# A nanobody against the aromatic face of a cold-shock domain

The site on this CSD domain-containing protein posed a mixed chemical problem. Its strands displayed exposed aromatic rings, bordered by charged and polar side chains and glycine-rich loops. A binder had to cover the rings while accommodating both acids and bases around them.

Target sequence: MPVGRVKWFNAEKGFGFIEHPGHPDVFAHYSAIKSQGFRKLNEGDEVEFEVEEGQRGKGPQAKNIVVTKAAPEGGNNSRPQRQSRW

Starting nanobody (VHH): EVQLVESGGGLVQAGGSLRLSCAASGFISNILLEGWYRQAPGKQRVVVASITSAGDIFYSNSVKGRFTISRDNAKNTVYLQMNSLKPEDTAVYYCAKDAFAGRTGSGGVRDYWGQGTQVTVSS

Predicted starting complex, target first:
């Protein structure tokens, strides 16, 4: 199971990138998050995921993303992982 | 410069339907995500629906089952079909597209936004 760390995630738009050591960064979208309790990803979260190769010139995309270790709170939004606008 | 133009907004009675369209004035290569967002008066802009280049779709809970996002790649157009409209759907609706600016590192991403189209749902 590939393991990586969330590099950044835009919560308004629901996408970001996972740093995958030794490999290109992997696109991550809300629809690929498996656990209902972790619909949001935060910078620095450790994740397990599957890699699906992109079509025709597009980069790899993550599937079945599971947060395995949440990032420490470090100067960003401190709100609980509650998805109030969904 | 590529511009996005929304159309199809207007005034509609509760329970009615509208179909929004988002057309691009030119080609955008390497699209990652296309979506619809809305901003009600005095509130933050929020996602309504989005679709990835692979065809994966997200809907916010407030519109799930009532709104449908679709894409016509031949026409470079993204649609939002809005059914069973409620007064709380009243907002300015924006389309946006996000694309790779290049392949350096972790996603130099450029976004494109439309100017917005007003949707008003009367009770």
């Amino acid at each position: 199971m590939p393991v990586g760390r969330v590099k950044w995630f835009n919560a308004e738009k629901g996408f970001g990138f996972i740093e995958h050591p030794g490999h290109p960064d992997v696109f991550a979208h809300y629809s690929a998050i498996k656990s209902q309790g972790f619909r949001k990803l935060n910078e620095g979260d450790e994740v397990e995921f599957e890699v699906e190769e992109g079509q025709r010139g597009k980069g790899p995309q993550a599937k079945n993303i599971v947060v395995t270790k949440a990032a420490p709170e470090g100067g960003n939004n401190s709100r609980p992982q509650r998805q109030s606008r969904w | 410069e590529v511009q996005l133009v929304e159309s199809g907004g207007g005034l509609v009675q509760a329970g009615g339907s509208l179909r929004l369209s988002c057309a691009a004035s030119g080609f955008i290569s390497n699209i990652l995500l296309e979506g619809w967002y809305r901003q009600a008066p005095g509130k933050q802009r929020v996602v309504v629906a989005s679709i990835t280049s692979a065809g994966d779709i997200f809907y916010s809970n407030s519109v799930k089952g009532r709104f449908t996002i679709s894409r016509d790649n031949a026409k470079n157009t993204v649609y939002l079909q809005m059914n069973s409209l409620k007064p709380e759907d009243t907002a300015v609706y924006y389309c946006a597209k996000d694309a790779f600016a290049g392949r350096t590192g972790s996603g130099g991403v450029r976004d494109y936004w439309g100017q917005g189209t007003q949707v008003t749902v009367s009770s």

All structures and binding outcomes here were computed, and none was measured. Numbering runs sequentially along each chain, without an antibody scheme, and all substitutions were in the binder.

## 1. D98F

D98F, in CDR3, was predicted to be beneficial and became the running best. The aspartate had lain against target K13 and F15, forming a salt bridge with the lysine. Phenylalanine lost that bridge but kept both neighbours, and binder Y37 gained a hydrogen bond to the K13 backbone. Covering the F15 ring and the lysine's hydrocarbon stem was probably worth more than the charge pair.

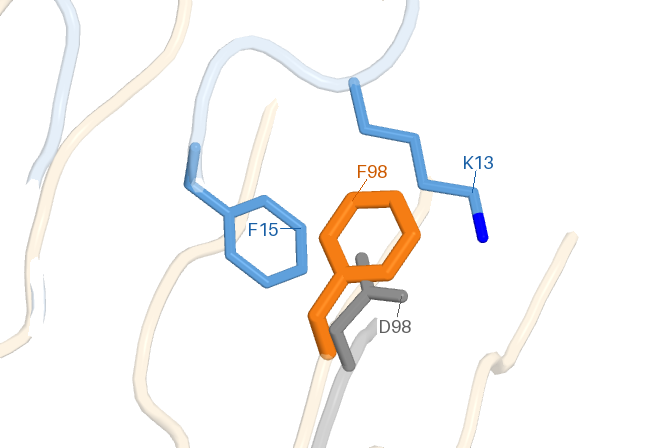
D98F beside target K13 and F15, with the old side chain gray, the new one orange and target residues blue. In every panel, a dashed line is a polar contact in that particular model; the description keeps to bonds found in a majority of the models.

## 2. L33V

L33V, in CDR1, was predicted to be neutral and was not kept. The shorter side chain still met target F15 but exchanged H29 for F27, while binder L32 lost target F17. These shifts apparently balanced out.

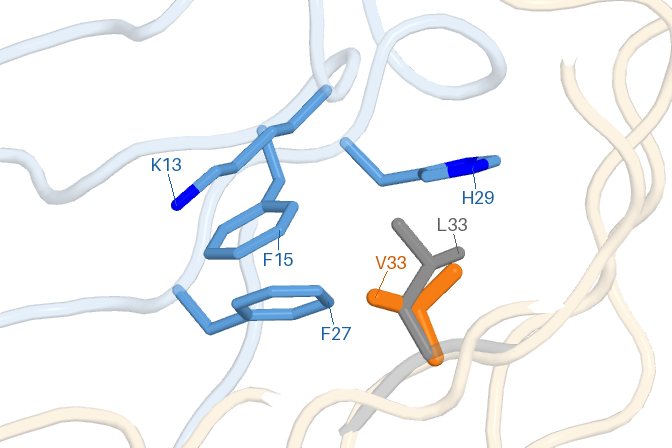
L33V with target K13, F15, F27 and H29.

## 3. N30T/F98W/T104I

N30T/F98W/T104I scored far below the running best. In CDR3, T104 had hydrogen-bonded to target K7, W8 and D25, whereas isoleucine, lacking a hydroxyl, rested against G57. W98 retained target K13 and F15, but binder D111 lost its salt bridge to K13. CDR1 position 30 stayed peripheral. Either the lost polar bonds or the bulkier ring could have been responsible.

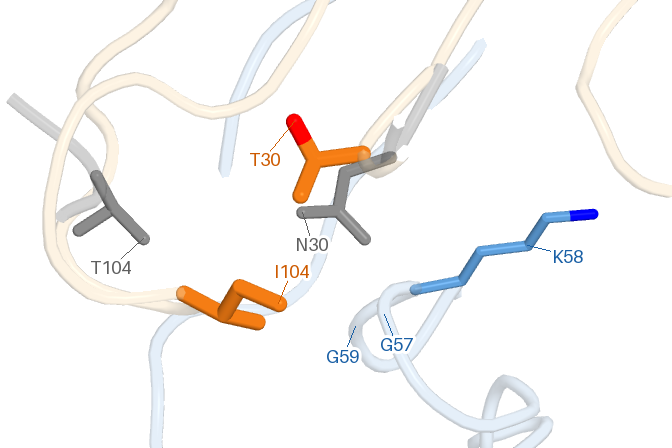
T104I and N30T near target G57, K58 and G59, with the old binder laid onto the new pose.

## 4. L33V/A54N/F100L

L33V/A54N/F100L gave a better predicted binder, and all three substitutions were carried forward. In CDR2, A54 had only grazed target E52 and Q61, while the asparagine amide hydrogen-bonded to both. CDR3 position 100 exchanged a marginal contact with target F17 for packing against K58, and V33 again met target F15 and F27. Since L33V alone had been neutral, the new hydrogen bonds were a plausible source of the gain, though F100L may have contributed.

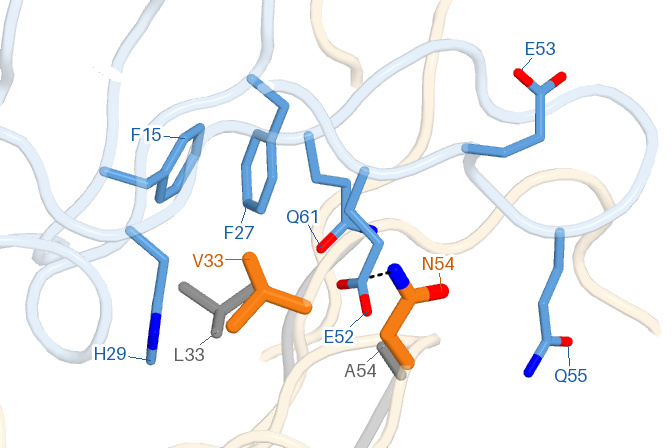
L33V and A54N with target F15, F27, H29, E52 and Q61.

## 5. L100P/G105S/D111E

The CDR3 combination L100P/G105S/D111E scored level with the running best, which stayed in place. Proline gave up target K58, S105 only brushed P24 and D25, and E111 preserved the salt bridge to K13. Framework residues Q44, V46 and V47 gained contact with target E12, perhaps offsetting the loss.

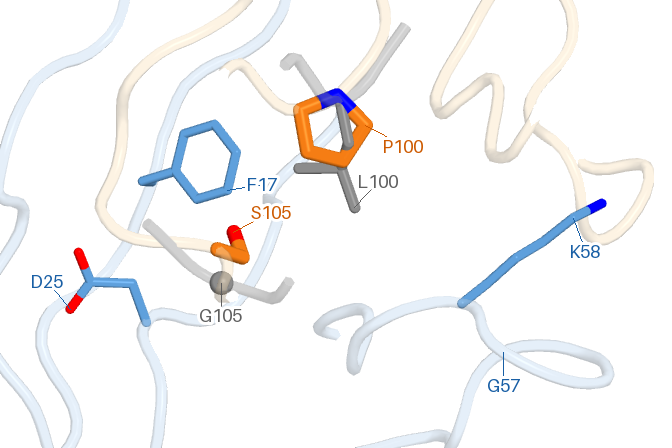
G105S and L100P with target F17, D25, G57 and K58.

## 6. S53K/F58Y/G105D

S53K/F58Y/G105D was predicted to bind worse and was dropped. In CDR2, K53 stayed against target K58 but replaced the serine's hydrogen bonds to Q55 and Q61 with one to the G59 backbone. Binder Y58 kept target Y30 and lost R39, while D105 made no lasting contact. Binder D56 gained a bond to target Q61, but V109 lost target F17. The altered CDR2 fit was a likely cost, though no substitution was isolated.

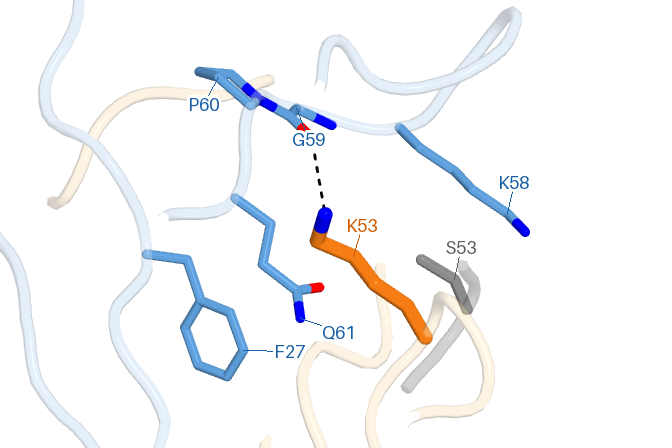
S53K with target F27, K58, G59, P60 and Q61.

## 7. N54Y/D56Q/F98V

N54Y/D56Q/F98V was predicted to be strongly deleterious. It removed the amide that bonded to target E52 and Q61, the CDR2 acid paired with K63, and the ring covering K13 and F15. The variant could not be placed reliably on the target, so its new contacts, and each substitution's share of the loss, remained unknown.

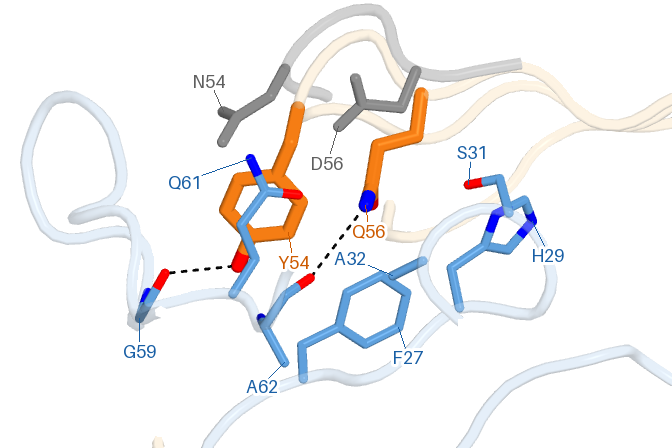
N54Y and D56Q with target F27, H29, S31, G59 and Q61.

## 8. F98I/G105S/S106L

F98I/G105S/S106L made a much poorer predicted binder. I98 reached target F15 but no longer K13, and binder V109 lost target W8. A backbone hydrogen bond from L106 to target K7 and contact between V47 and target K13 did not compensate, and S105 remained marginal. A branched aliphatic group may have spanned K13 and F15 less well than a flat ring, although L106 could also have disturbed CDR3.

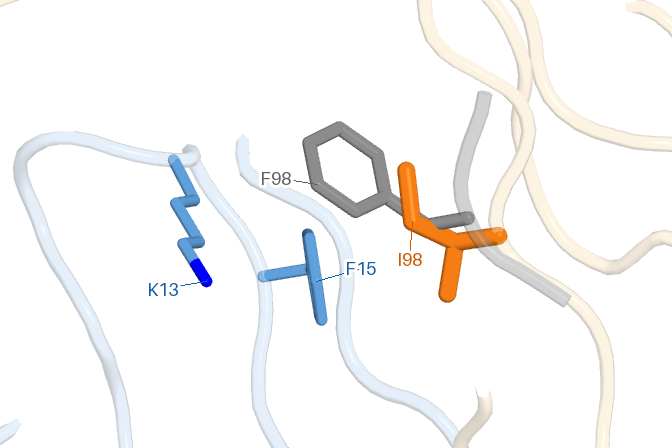
F98I beside target K13 and F15.

## 9. T104Y/G105S/D111E

T104Y/G105S/D111E was predicted to be neutral and was set aside. Where threonine had skimmed target K58 and G59, tyrosine lay against D25, G59 and P60. S105 added a backbone hydrogen bond to target K7, E111 held the K13 salt bridge, and the framework gained contacts with target E12 and K13. The contacts did not explain why these additions brought no benefit.

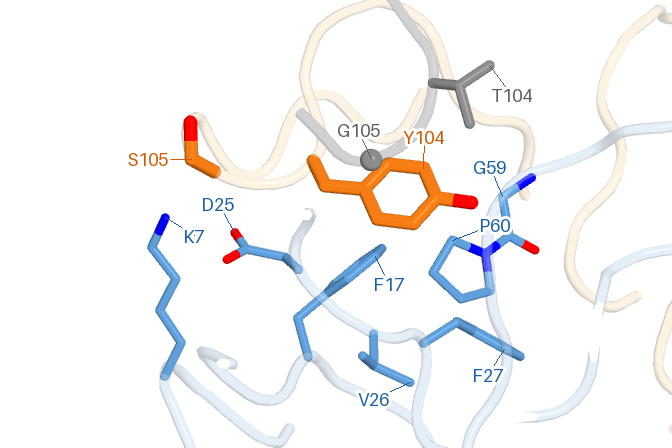
T104Y and G105S with target K7, D25, G59 and P60, the old binder superposed on the new pose.

## 10. V33L/D56N/F58R

V33L/D56N/F58R scored far below the running best. Neutralising D56 relieved a close approach to the like charge of target E52 but sacrificed the salt bridge to K63. R58 met target Y30 and S31, yet put a positive charge beside R39, against which phenylalanine had packed. L33 returned from target F27 to H29. Because that exchange had been neutral in the other direction, the two CDR2 charge changes were the likelier causes.

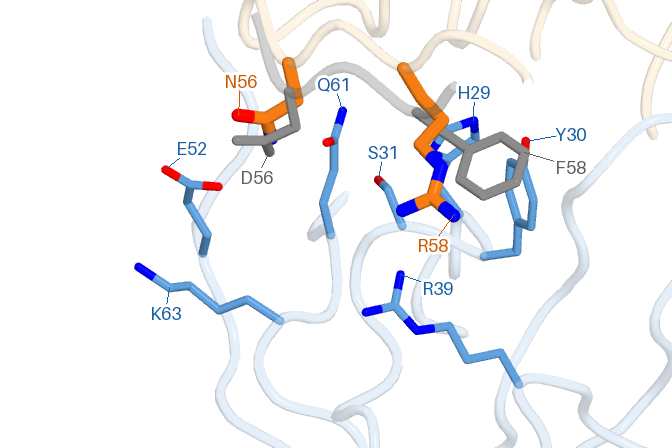
F58R and D56N with target Y30, S31, R39, E52 and K63.

## 11. S53Q/F58Q/T104Q

S53Q/F58Q/T104Q was predicted to be deleterious. Q53 kept target K58 without the serine's bonds to Q55 and Q61, and Q58 kept target Y30 without R39. Q104 had no stable partner, and binder V47 lost target Y30. As in trial 6, this suggested a preference for a small residue at 53, phenylalanine at 58, or both.

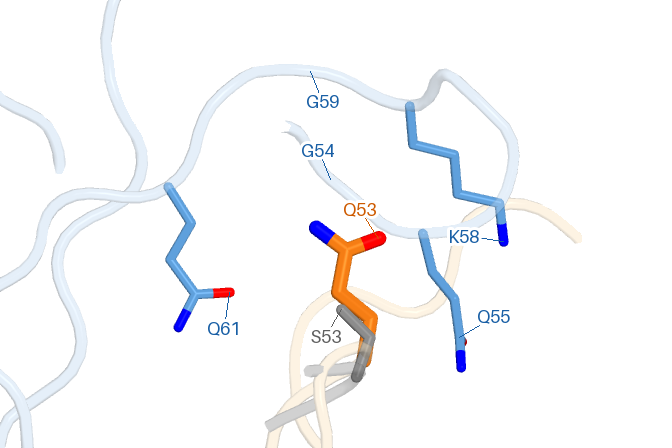
S53Q with target G54, Q55, K58, G59 and Q61.

## 12. G108Y

G108Y, in CDR3, left predicted binding essentially unchanged and was not retained. Neither residue engaged the target consistently, so the ring was probably exposed to solvent. A salt bridge gained between framework R45 and target E12 brought no evident advantage.

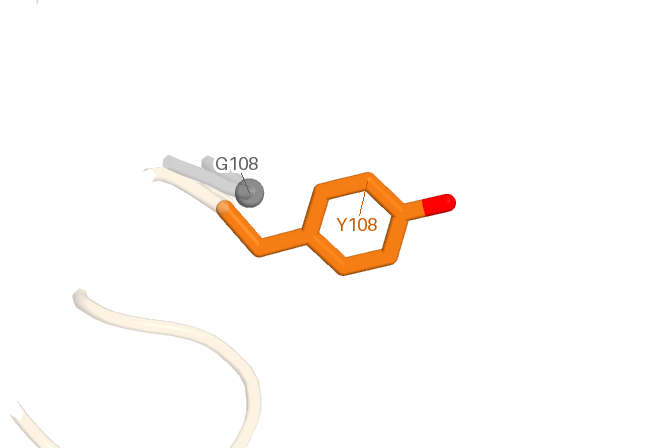
G108Y, with no target residue close enough to draw.

## 13. N30Y/N54H/D111E

N30Y/N54H/D111E scored above the running best and replaced it. H54 kept the hydrogen bond to target E52, added one to the G59 backbone, and fitted against E52, G54, P60 and Q61. Target Q61 lost its bonds to binder positions 53 and 54 but gained one from T52. Y30 only grazed target G57, and E111 maintained the K13 bridge, as in two neutral trials. Histidine, which offers both a flat surface and polar nitrogens, was the likeliest contributor, though it was not tested alone.

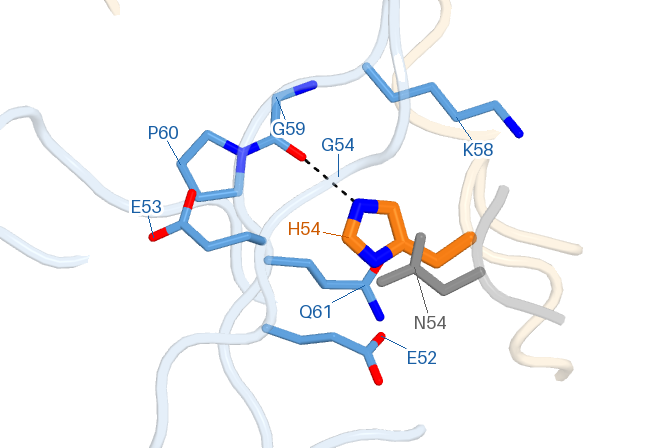
N54H with target E52, G54, G59, P60 and Q61.

## 14. V33L/H54D/T104Y

V33L/H54D/T104Y was predicted to bind far worse. Aspartate lost the histidine's network and set a negative charge near target E52. L33 again moved from target F27 to H29, and binder L32 lost target F17. Y104, unlike the threonine, packed broadly, including against target F17, F27 and P60, without rescuing the variant. Repulsion and lost packing at position 54 offered the simplest explanation, since the other two exchanges had featured in neutral trials.

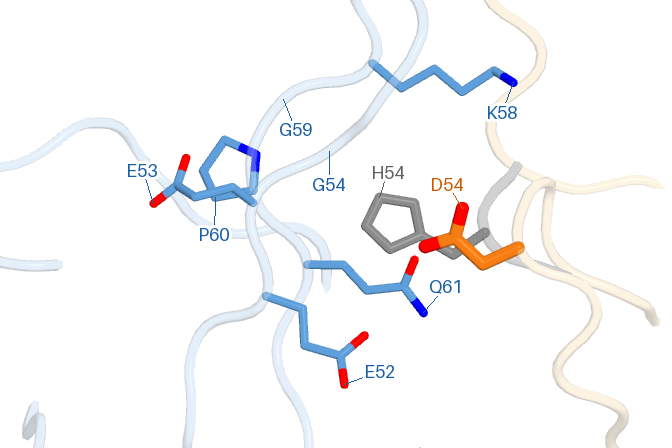
H54D with target E52, G54, G59, P60 and Q61.

## 15. T52I/F98R/E111N

T52I/F98R/E111N was a far poorer predicted binder. In CDR2, T52 had touched target F27 and H29 and hydrogen-bonded to Q61, a bond that an isoleucine side chain cannot make. The other substitutions put a positive charge where F98 had met target K13 and removed that lysine's acidic partner. Any of these could have hurt, but no dependable model of the complex emerged to distinguish them.

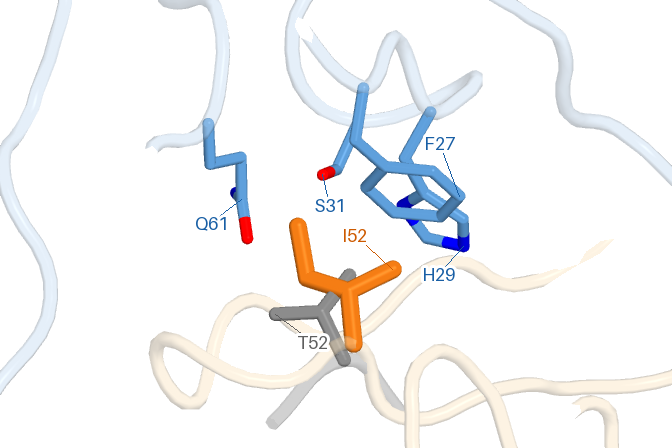
T52I with target F27, H29, S31 and Q61, the variant laid onto the earlier design's pose.

## 16. G107Y

G107Y, in CDR3, was predicted to be neutral, and the running best stood. Neither glycine nor tyrosine held a steady contact, suggesting that this position lay outside the interface. Binder H54 lost contact with target G54 at no apparent cost.

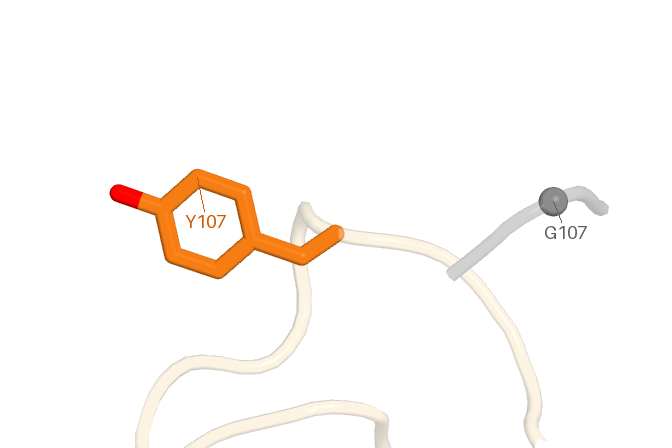
G107Y, with the old binder laid onto the new pose and no target residue near enough to draw.

## The resulting design and what the target favored

The best design came from trial 13 and scored far above the start, with a confidently predicted interface. It differed from the starting nanobody by N30Y/L33V/A54H/D98F/F100L/D111E.

Final sequence: EVQLVESGGGLVQAGGSLRLSCAASGFISYILVEGWYRQAPGKQRVVVASITSHGDIFYSNSVKGRFTISRDNAKNTVYLQMNSLKPEDTAVYYCAKFALAGRTGSGGVREYWGQGTQVTVSS

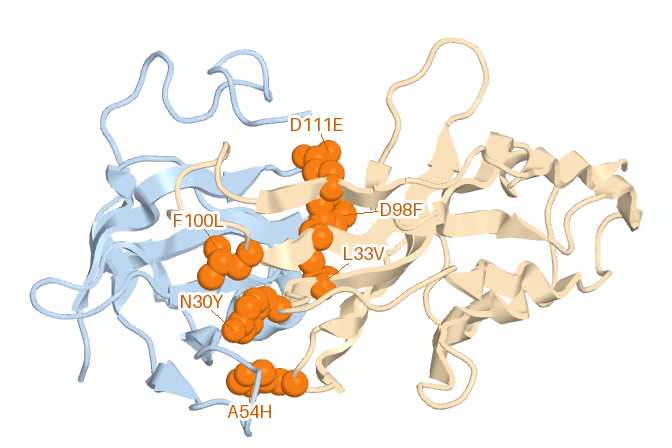
The final complex, with the target pale blue, the binder pale orange and side chains that differ from the start as orange spheres.

The predictions favored nonpolar cover for target W8, F15, F17 and F27, supplied by binder L32, V33, F98, L100 and V109. Phenylalanine at 98, spanning target K13 and F15, was the only gain isolated by a single substitution. Combinations placing W, V, I or R there all scored far lower.

Around that core, they favored histidine at 54 against target E52 and its adjoining loop, small hydroxyl-bearing residues at 52 and 53, and phenylalanine at 58 against target Y30 and R39. They also favored acids facing the target's lysines: D56 for K63, and D or E at 111 for K13. These preferences rested on combined substitutions and were less certain.

The predictions argued against an acid at 54, a base at 58 or 98, and neutralising position 56 or 111. Extra aromatic bulk at 104, 107 or 108 brought no predicted gain.